SdhE is a small bacterial protein, here from Pseudomonadota, that helps attach the FAD cofactor to succinate dehydrogenase. Its site was mostly helical, with a hydrophobic patch bordered by charged residues and a contribution from the N-terminus.

Target sequence: MPQEIDPQARRRRVQYRANHRGTKEMDILLGRFADATLEQMTAGELVLFEQMLALPDPQLDGWIRGDQPPEIFADLIERIRAFHRF

Starting antibody Fv: VH: QVQLQESGPGLVKPSETLSLTCTVSGYSIADMPALGWIRQPPGKGLEWIGSIYQGGRTKYNPSLKTRVTISVDTSKNQFSLKLSSVTAADTAVYYCARTVLIVSEETGSFHYVFDIWGQGTMVTVSS VL: QSALTQPPSASGSPGQSVTISCTGTSSDVGGFKGVSWYQQHPGKAPKLMIYEFSKRPSGVPDRFSGSKSGNTASLTVSGLQAEDEADYYCSSNADKRPDVFGGGTKLTVL

Here is the predicted structure of the unmutated complex.
């Protein structure tokens, strides 16, 4: 497991990555959720969100639209869906 | 320094419930991505029992699923394993292991690894 | 039965190289899901030696290396030393396959 470094730097990096997906649709799904929720995430939640954001957008979009996510990401996906009222 | 330690009764009677605790020191389990339980019968290989993930979701080995419960107590920084209706086939060394997620941006894939293990505890099922 | 197949034993003399195979399916090994390798000395807990087919955690000597070709992952131990005598397990996680570990290989240093 990577060594814990500056949590504020990680939060800024995650916010940037969530907002720069390359399509408006994914920027909205991931970026607006991040903007609203990152301040409230624990260190562990933030690491998981960062790891999920490293995966391809078609996979994330599929999970958000109803495909079953892996257990480790399931809570995050449910929170994203709830945020957008899916 | 992160350490994991299994504890519980070393002898369990057939048909009863095996109950073990994994105590974590040097790390908050609230931040742990997952914890796995693995067992090893004497002279045999490693068998994954199940895992509990951040958020409390679980996944169990289908061969054991009807008898297994894994849970967490964050206030004690502990995980628990319960295996019901034990037989002699459940005699083994039981390990807990921290499970971490490895993500490859290059391949767009991920997998789990067990990077830190407890020392293990022997459980014998005998009448 | 394990879905990951390892030879039950392997051997080599000090200074030689030994390769241990781990063969699965395209959904286990060939599908880029990642394979990890664990070393276990008698009476001790397993230790992570290789992850993501070929990466070493900090503190693992570079004489331990891993690779894959098709549906087979391999662990190679070069410059074999007496302390390398141990059991070695490969592991791959599959969402629908609960069997996480191969059957194990006992490495003997002659």
């Amino acid at each position: 497991m990577p060594q814990e470094i500056d949590p504020q730097a990680r939060r800024r990096r995650v916010q940037y990555r969530a907002n720069h997906r390359g399509t408006k649709e994914m920027d909205i799904l991931l970026g607006r959720f991040a903007d609203a929720t990152l301040e409230q995430m624990t260190a562990g939640e933030l690491v998981l969100f960062e790891q999920m954001l490293a995966l391809p957008d078609p996979q994330l979009d599929g999970w958000i639209r109803g495909d079953q996510p892996p257990e480790i990401f399931a809570d995050l996906i449910e929170r994203i869906r709830a945020f957008h009222r899916f | 320094q992160v350490q994991l330690q299994e504890s519980g009764p070393g002898l369990v009677k057939p048909s009863e419930t095996l109950s073990l605790t994994c105590t974590v020191s040097g790390y908050s389990i609230a931040d742990m991505p997952a914890l796995g339980w693995i067992r090893q019968p004497p002279g045999k290989g490693l068998e994954w029992i199940g895992s509990i993930y951040q958020g409390g979701r679980t996944k169990y080995n289908p061969s054991l699923k009807t008898r297994v419960t894994i849970s967490v107590d964050t206030s004690k920084n502990q995980f628990s394993l319960k295996l019901s209706s034990v037989t002699a086939a459940d005699t083994a060394v039981y390990y807990c292991a921290r499970t971490v997620l490895i993500v490859s941006e290059e391949t767009g894939s991920f997998h789990y690894v067990f990077d830190i293990w407890g020392q293990g505890t022997m459980v014998t099922v005998s009448s | 039965q394990s879905a990951l197949t390892q030879p039950p034993s392997a051997s080599g003399s000090p200074g030689q190289s030994v390769t241990i195979s781990c063969t699965g399916t395209s959904s286990d090994v060939g599908g880029f899901k990642g394979v990890s390798w664990y070393q276990q000395h008698p009476g001790k807990a397993p230790k992570l030696m290789i992850y993501e087919f070929s990466k070493r955690p900090s503190g693992v000597p570079d004489r331990f290396s891993g690779s894959k070709s098709g549906n087979t992952a391999s662990l190679t131990v070069s410059g074999l030393q007496a302390e390398d005598e141990a059991d070695y397990y490969c592991s791959s996680n599959a969402d629908k396959r609960p069997d996480v570990f191969g059957g194990g290989t006992k490495l003997t240093v002659l």

Binder residues carry H: (heavy) or L: (light) and are numbered sequentially along each chain; unprefixed residues belong to the target. All complexes were modelled, and every binding outcome is a prediction drawn from them, not a measurement. Each design was built on and compared with the working design, the best so far.

## Design 1

H:D31->G + H:R57->P + H:V103->H touched all three heavy CDRs. The aspartate had hydrogen-bonded to the G44 backbone, the arginine had formed salt bridges with D75 and E78, and the valine had rested against Q51 and L55.

The modelled interface deteriorated sharply, and the binder could not be placed reliably. Disturbing three separate anchors was probably too much.

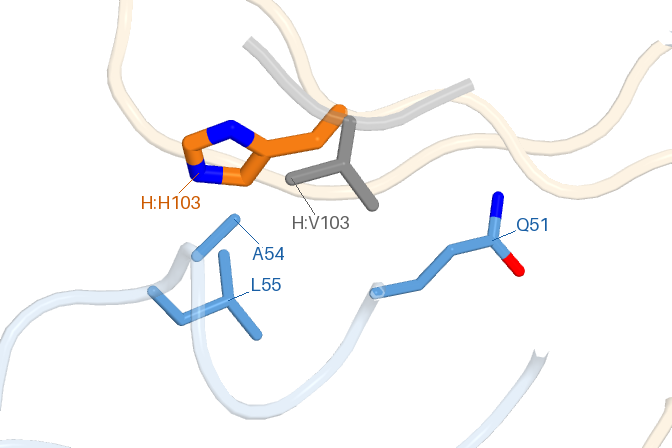
H:V103->H near Q51, A54 and L55, overlaid on the earlier pose, with the old side chain gray, the new one orange and target residues blue. Only one of the repeated predictions is pictured each time, with dashes for its possible hydrogen bonds; the text goes by what most predictions agree on, which may be fewer bonds.

## Design 2

H:V100->G + H:L101->I + H:E105->L altered CDR-H3. H:V100 had touched M1, H:L101 had lain against Q51, I72 and F73, and H:E105 had paired with R17.

The modelled interface deteriorated. Isoleucine kept the backbone hydrogen bond to Q51 but packed only against I72, glycine lost M1, and leucine merely grazed A54. Thinner packing and the missing salt bridge were plausible causes.

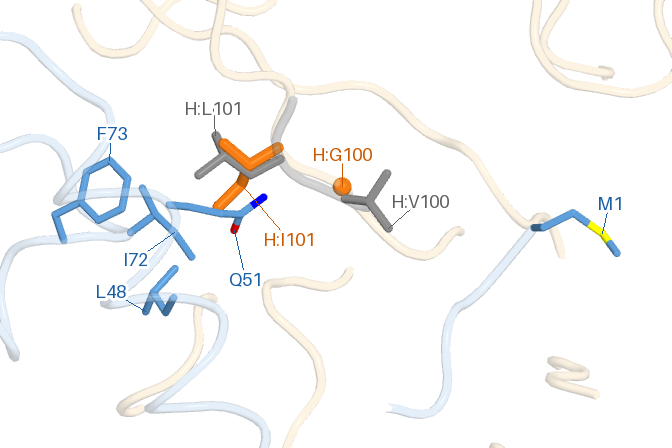
H:L101->I + H:V100->G with M1, Q51, I72 and F73.

## Design 3

H:M32->H + H:S104->D replaced CDR-H1 and CDR-H3 residues that had no lasting contact with SdhE.

The result was a poorer modelled interface. Neither new residue engaged the target, yet the H:D31 hydrogen bond to G44 disappeared, as did contacts from H:Q54 to G44 and H:K59 to E71. This suggested an indirect effect on loop position.

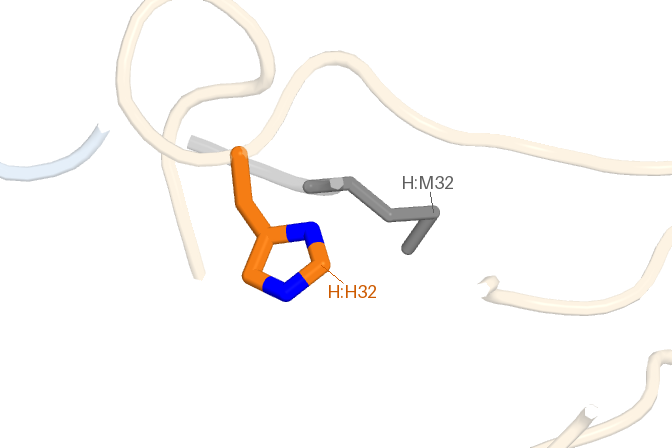
H:M32->H, with no target residue close enough to draw.

## Design 4

H:R57->N + H:E105->F + H:D115->I removed three charges. H:R57 had paired with D75 and E78, H:E105 with R17, and H:D115 had brushed M1.

A large deterioration of the modelled interface followed, and the pose shifted. Phenylalanine found L55 and P56 and isoleucine found M1, but asparagine held nothing. H:Y53 left E71 and I72, and H:D31 approached the like-charged E4. The new hydrophobic contacts apparently could not replace the salt bridges.

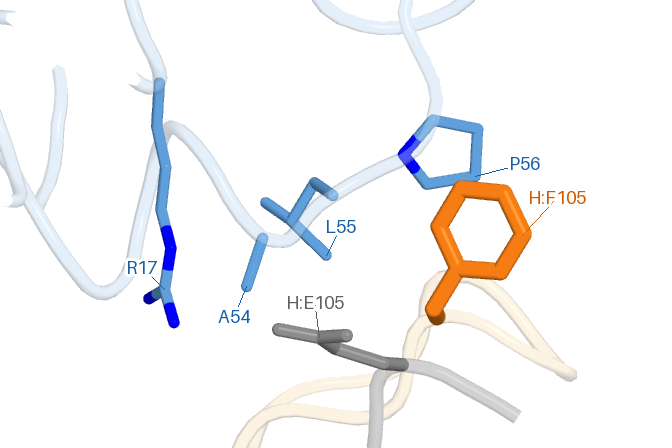
H:E105->F with R17, A54, L55 and P56.

## Design 5

H:V103->A + H:D115->E shortened the side chain lying against Q51 and L55 and lengthened the one skimming M1.

Modest as these mutations looked, the modelled interface deteriorated greatly, leaving no dependable pose. Alanine may have covered L55 too poorly, though the glutamate could also have been responsible.

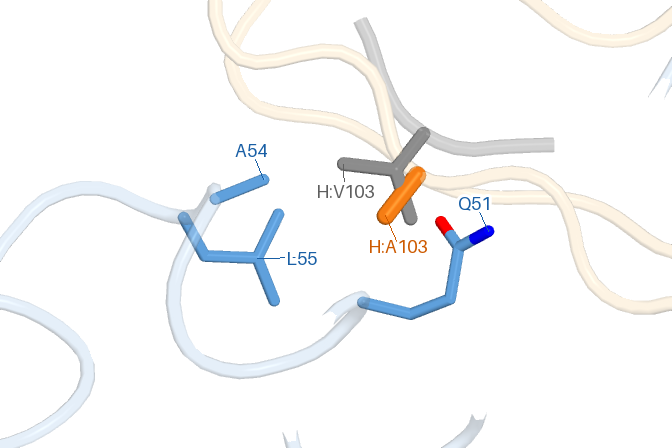
H:V103->A beside Q51, A54 and L55.

## Design 6

H:L35->W + L:R97->N changed positions in CDR-H1 and CDR-L3 that had not engaged the target.

The modelled interface worsened. Both positions stayed out of contact. H:P33 reached I72 and H:R57 paired with E71, but the contacts lost in design 3 vanished again. The bulky tryptophan may have displaced neighbouring loops.

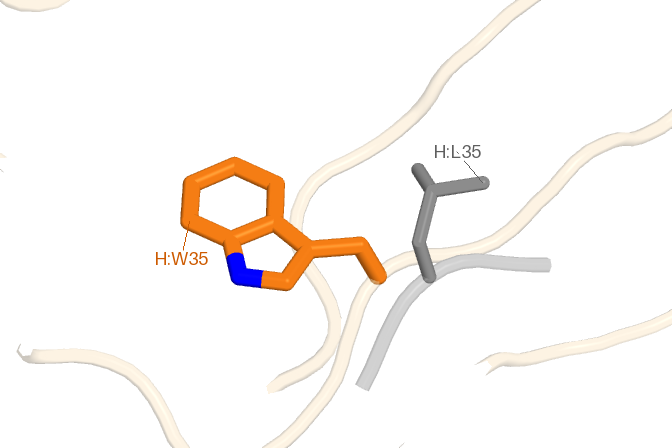
H:L35->W, with no target residue within drawing range.

## Design 7

H:Y53->H + H:L101->W changed two residues that shared I72. The tyrosine had also touched E71, and the leucine Q51 and F73.

The modelled interface deteriorated severely, and the binder's placement became uncertain. Tryptophan may have been too large for the leucine's space, while histidine offered I72 a smaller, more polar ring.

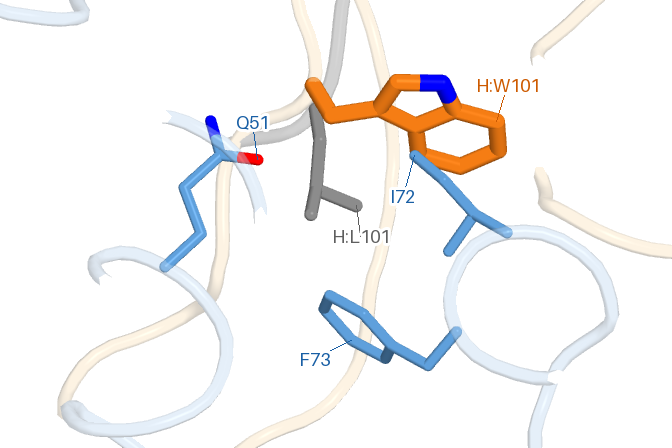
H:L101->W among Q51, I72 and F73.

## Design 8

In H:Y53->N + H:E105->N + H:S109->L, the original residues had respectively covered E71 and I72, paired with R17, and grazed L55.

No reliable pose emerged from a much poorer modelled interface. Asparagine could supply neither a ring nor a charge, which offered a likely explanation.

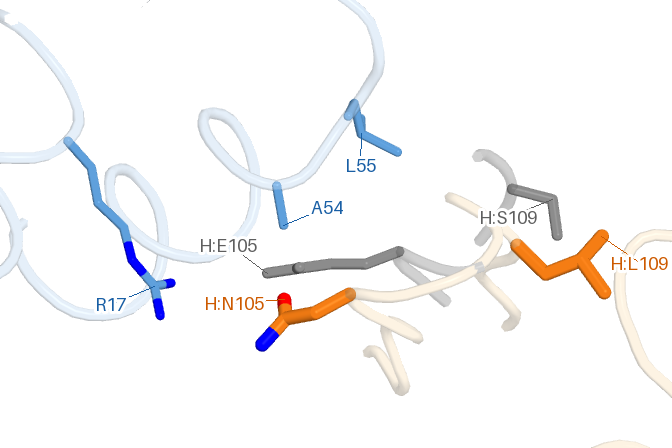
H:E105->N + H:S109->L near R17, A54 and L55, overlaid on the earlier pose.

## Design 9

H:K59->R + H:V103->L + H:G108->S enlarged three residues. H:K59 had touched E71, H:V103 had met Q51 and L55, and H:G108 had skimmed L55, P56 and Q59.

The modelled interface deteriorated steeply. Arginine kept E71 and serine met P56, but leucine retained only Q51. The unchanged H:E105 lost R17 and A54, suggesting that added bulk had moved the tip of CDR-H3.

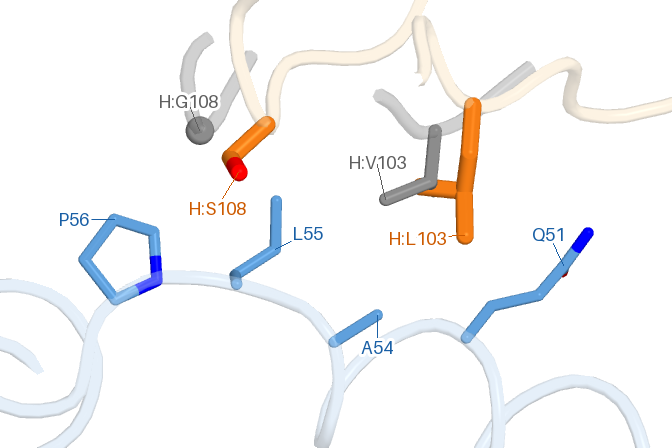
H:V103->L + H:G108->S with Q51, A54, L55 and P56.

## Design 10

H:D31->Y + H:G108->V replaced the aspartate bonded to G44 and the glycine lying near L55, P56 and Q59.

Deterioration of the modelled interface was large, with no trustworthy pose. Tyrosine may have crowded G44, and valine may have strained a turn that relied on glycine's flexibility.

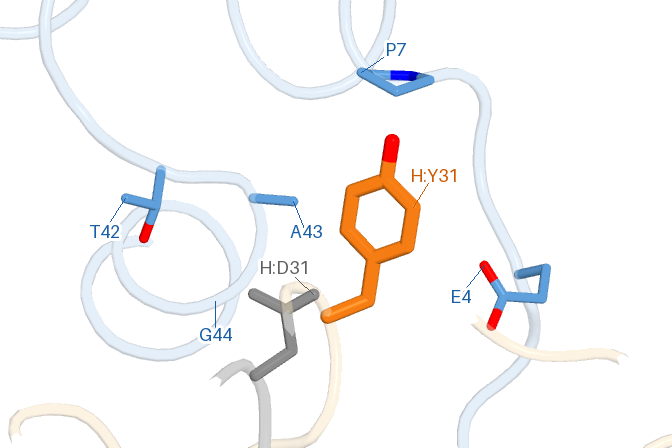
H:D31->Y near T42, A43 and G44.

## Design 11

H:A30->S + H:M32->H + H:T99->V changed two CDR-H1 residues and one in CDR-H3, none in sustained contact with SdhE.

The modelled interface improved, and this became the working design. The H:S30 backbone hydrogen-bonded to T42, and H:D31 exchanged its earlier G44 bond for one between backbones, although H:Q54 left G44. CDR-H1 seemed better seated. H:H32 and H:V99 made no target contacts, and the histidine had also appeared in the poorer design 3, so no single mutation could be credited.

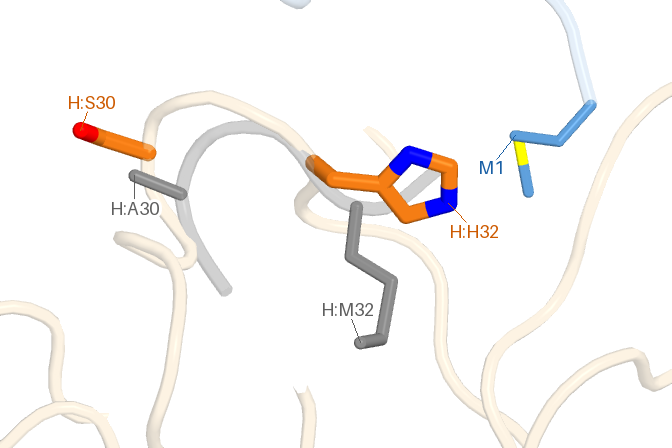
H:A30->S + H:M32->H, with target residue M1.

## Design 12

H:Q54->T + H:V100->I + L:P98->N replaced the glutamine against L48, the valine against M1, and a proline without target contacts.

The modelled interface deteriorated heavily. Threonine kept L48 and hydrogen-bonded to the I72 backbone, and H:K59 paired with E71. However, isoleucine only brushed M1, and the new CDR-H1 bonds to T42 and G44 broke. Those losses apparently outweighed the gains.

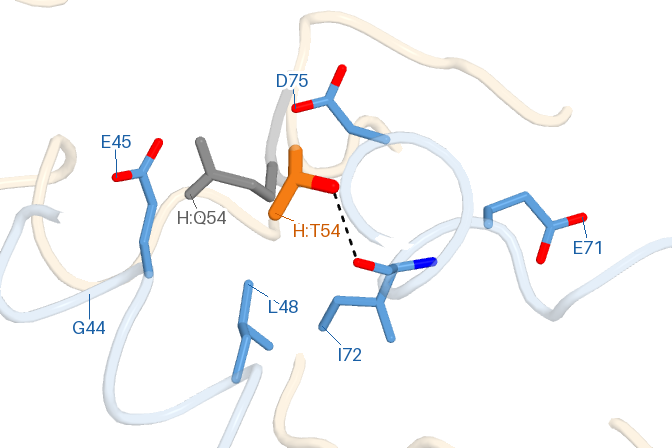
H:Q54->T with E45, L48, I72 and D75.

## Design 13

H:Q54->T + H:S104->D + H:S109->N again changed the residue against L48, along with a non-contacting serine and one grazing L55.

The modelled interface became far worse, and the pose was unresolved. Threonine and aspartate had each featured in an earlier setback, but never alone, so the cause remained unclear.

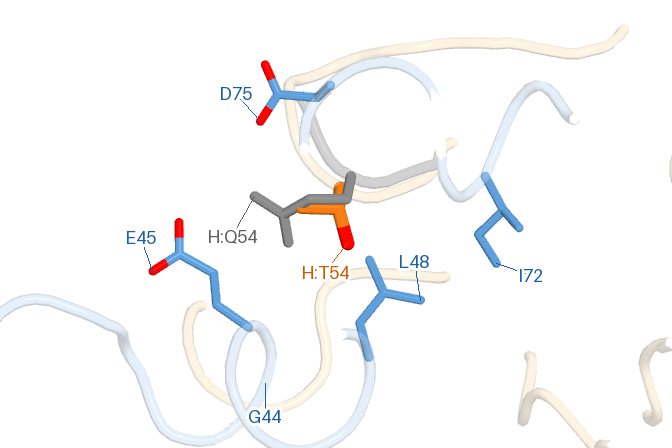
H:Q54->T beside G44, E45, L48 and I72.

## Design 14

H:Q54->L + L:A94->D exchanged the glutamine touching L48 and a CDR-L3 alanine that had not engaged the target.

An improvement in the modelled interface made this the working design. Leucine nestled among E45, L48, D75 and L76, while L:D94 made no target contact. H:S30 gained a backbone bond to G44, and H:I102 reached M1. Leucine plausibly filled a partly hydrophobic recess better than glutamine or threonine, though it was not tested alone.

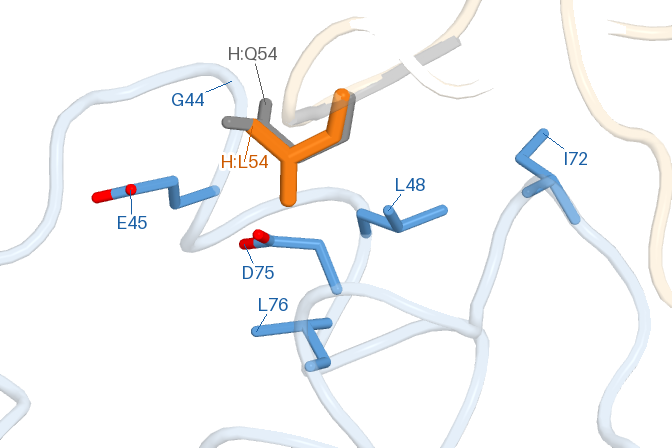
H:Q54->L among E45, L48, D75 and L76.

## Design 15

H:I102->E + H:F110->L changed the isoleucine against M1 and the phenylalanine covering L55, P70 and F73.

The modelled interface deteriorated substantially. Glutamate traded packing against M1 for a hydrogen bond to its backbone, and leucine kept the ring's partners. The contacts explained little, but reduced hydrophobic coverage may have mattered.

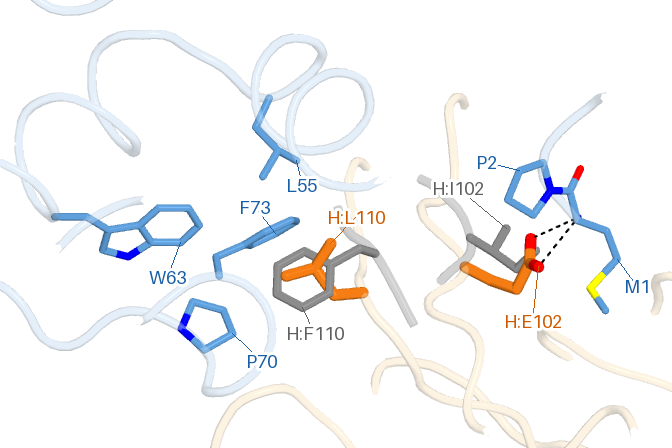
H:F110->L + H:I102->E with M1, L55, P70 and F73.

## What the predictions favored

Design 14 was best overall, carrying H:A30->S + H:M32->H + H:Q54->L + H:T99->V + L:A94->D. Its modelled interface was confidently placed and greatly improved over the start.

Final sequence: VH: QVQLQESGPGLVKPSETLSLTCTVSGYSISDHPALGWIRQPPGKGLEWIGSIYLGGRTKYNPSLKTRVTISVDTSKNQFSLKLSSVTAADTAVYYCARVVLIVSEETGSFHYVFDIWGQGTMVTVSS VL: QSALTQPPSASGSPGQSVTISCTGTSSDVGGFKGVSWYQQHPGKAPKLMIYEFSKRPSGVPDRFSGSKSGNTASLTVSGLQAEDEADYYCSSNDDKRPDVFGGGTKLTVL

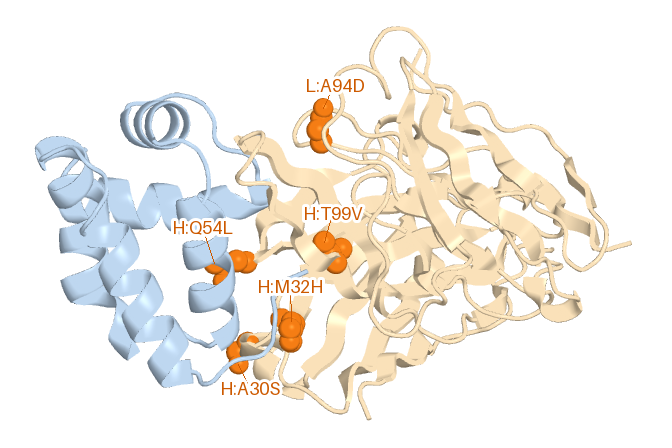
The final complex, with the target pale blue, the binder pale orange and side chains differing from the start as orange spheres.

The predictions favored a hydrophobic centre: aromatic H:Y53 and H:Y112 against I72, leucine at H:101 against I72 and F73, phenylalanine at H:110 over L55 and P70, and leucine at H:54 between L48 and L76. Compact valine suited H:103 beside Q51, and aliphatic H:V100 and H:I102 covered M1. At the rim, they favored a positive H:R57 facing E78, a negative H:E105 facing R17, and H:S30 and H:D31 making backbone hydrogen bonds to T42 and G44.

Since mutations always came in groups, the cautions apply to combinations. The predictions argued against removing those salt bridges, replacing the aromatic rings, resizing H:L101 or H:V103, enlarging H:G108, or pulling CDR-H1 away from G44.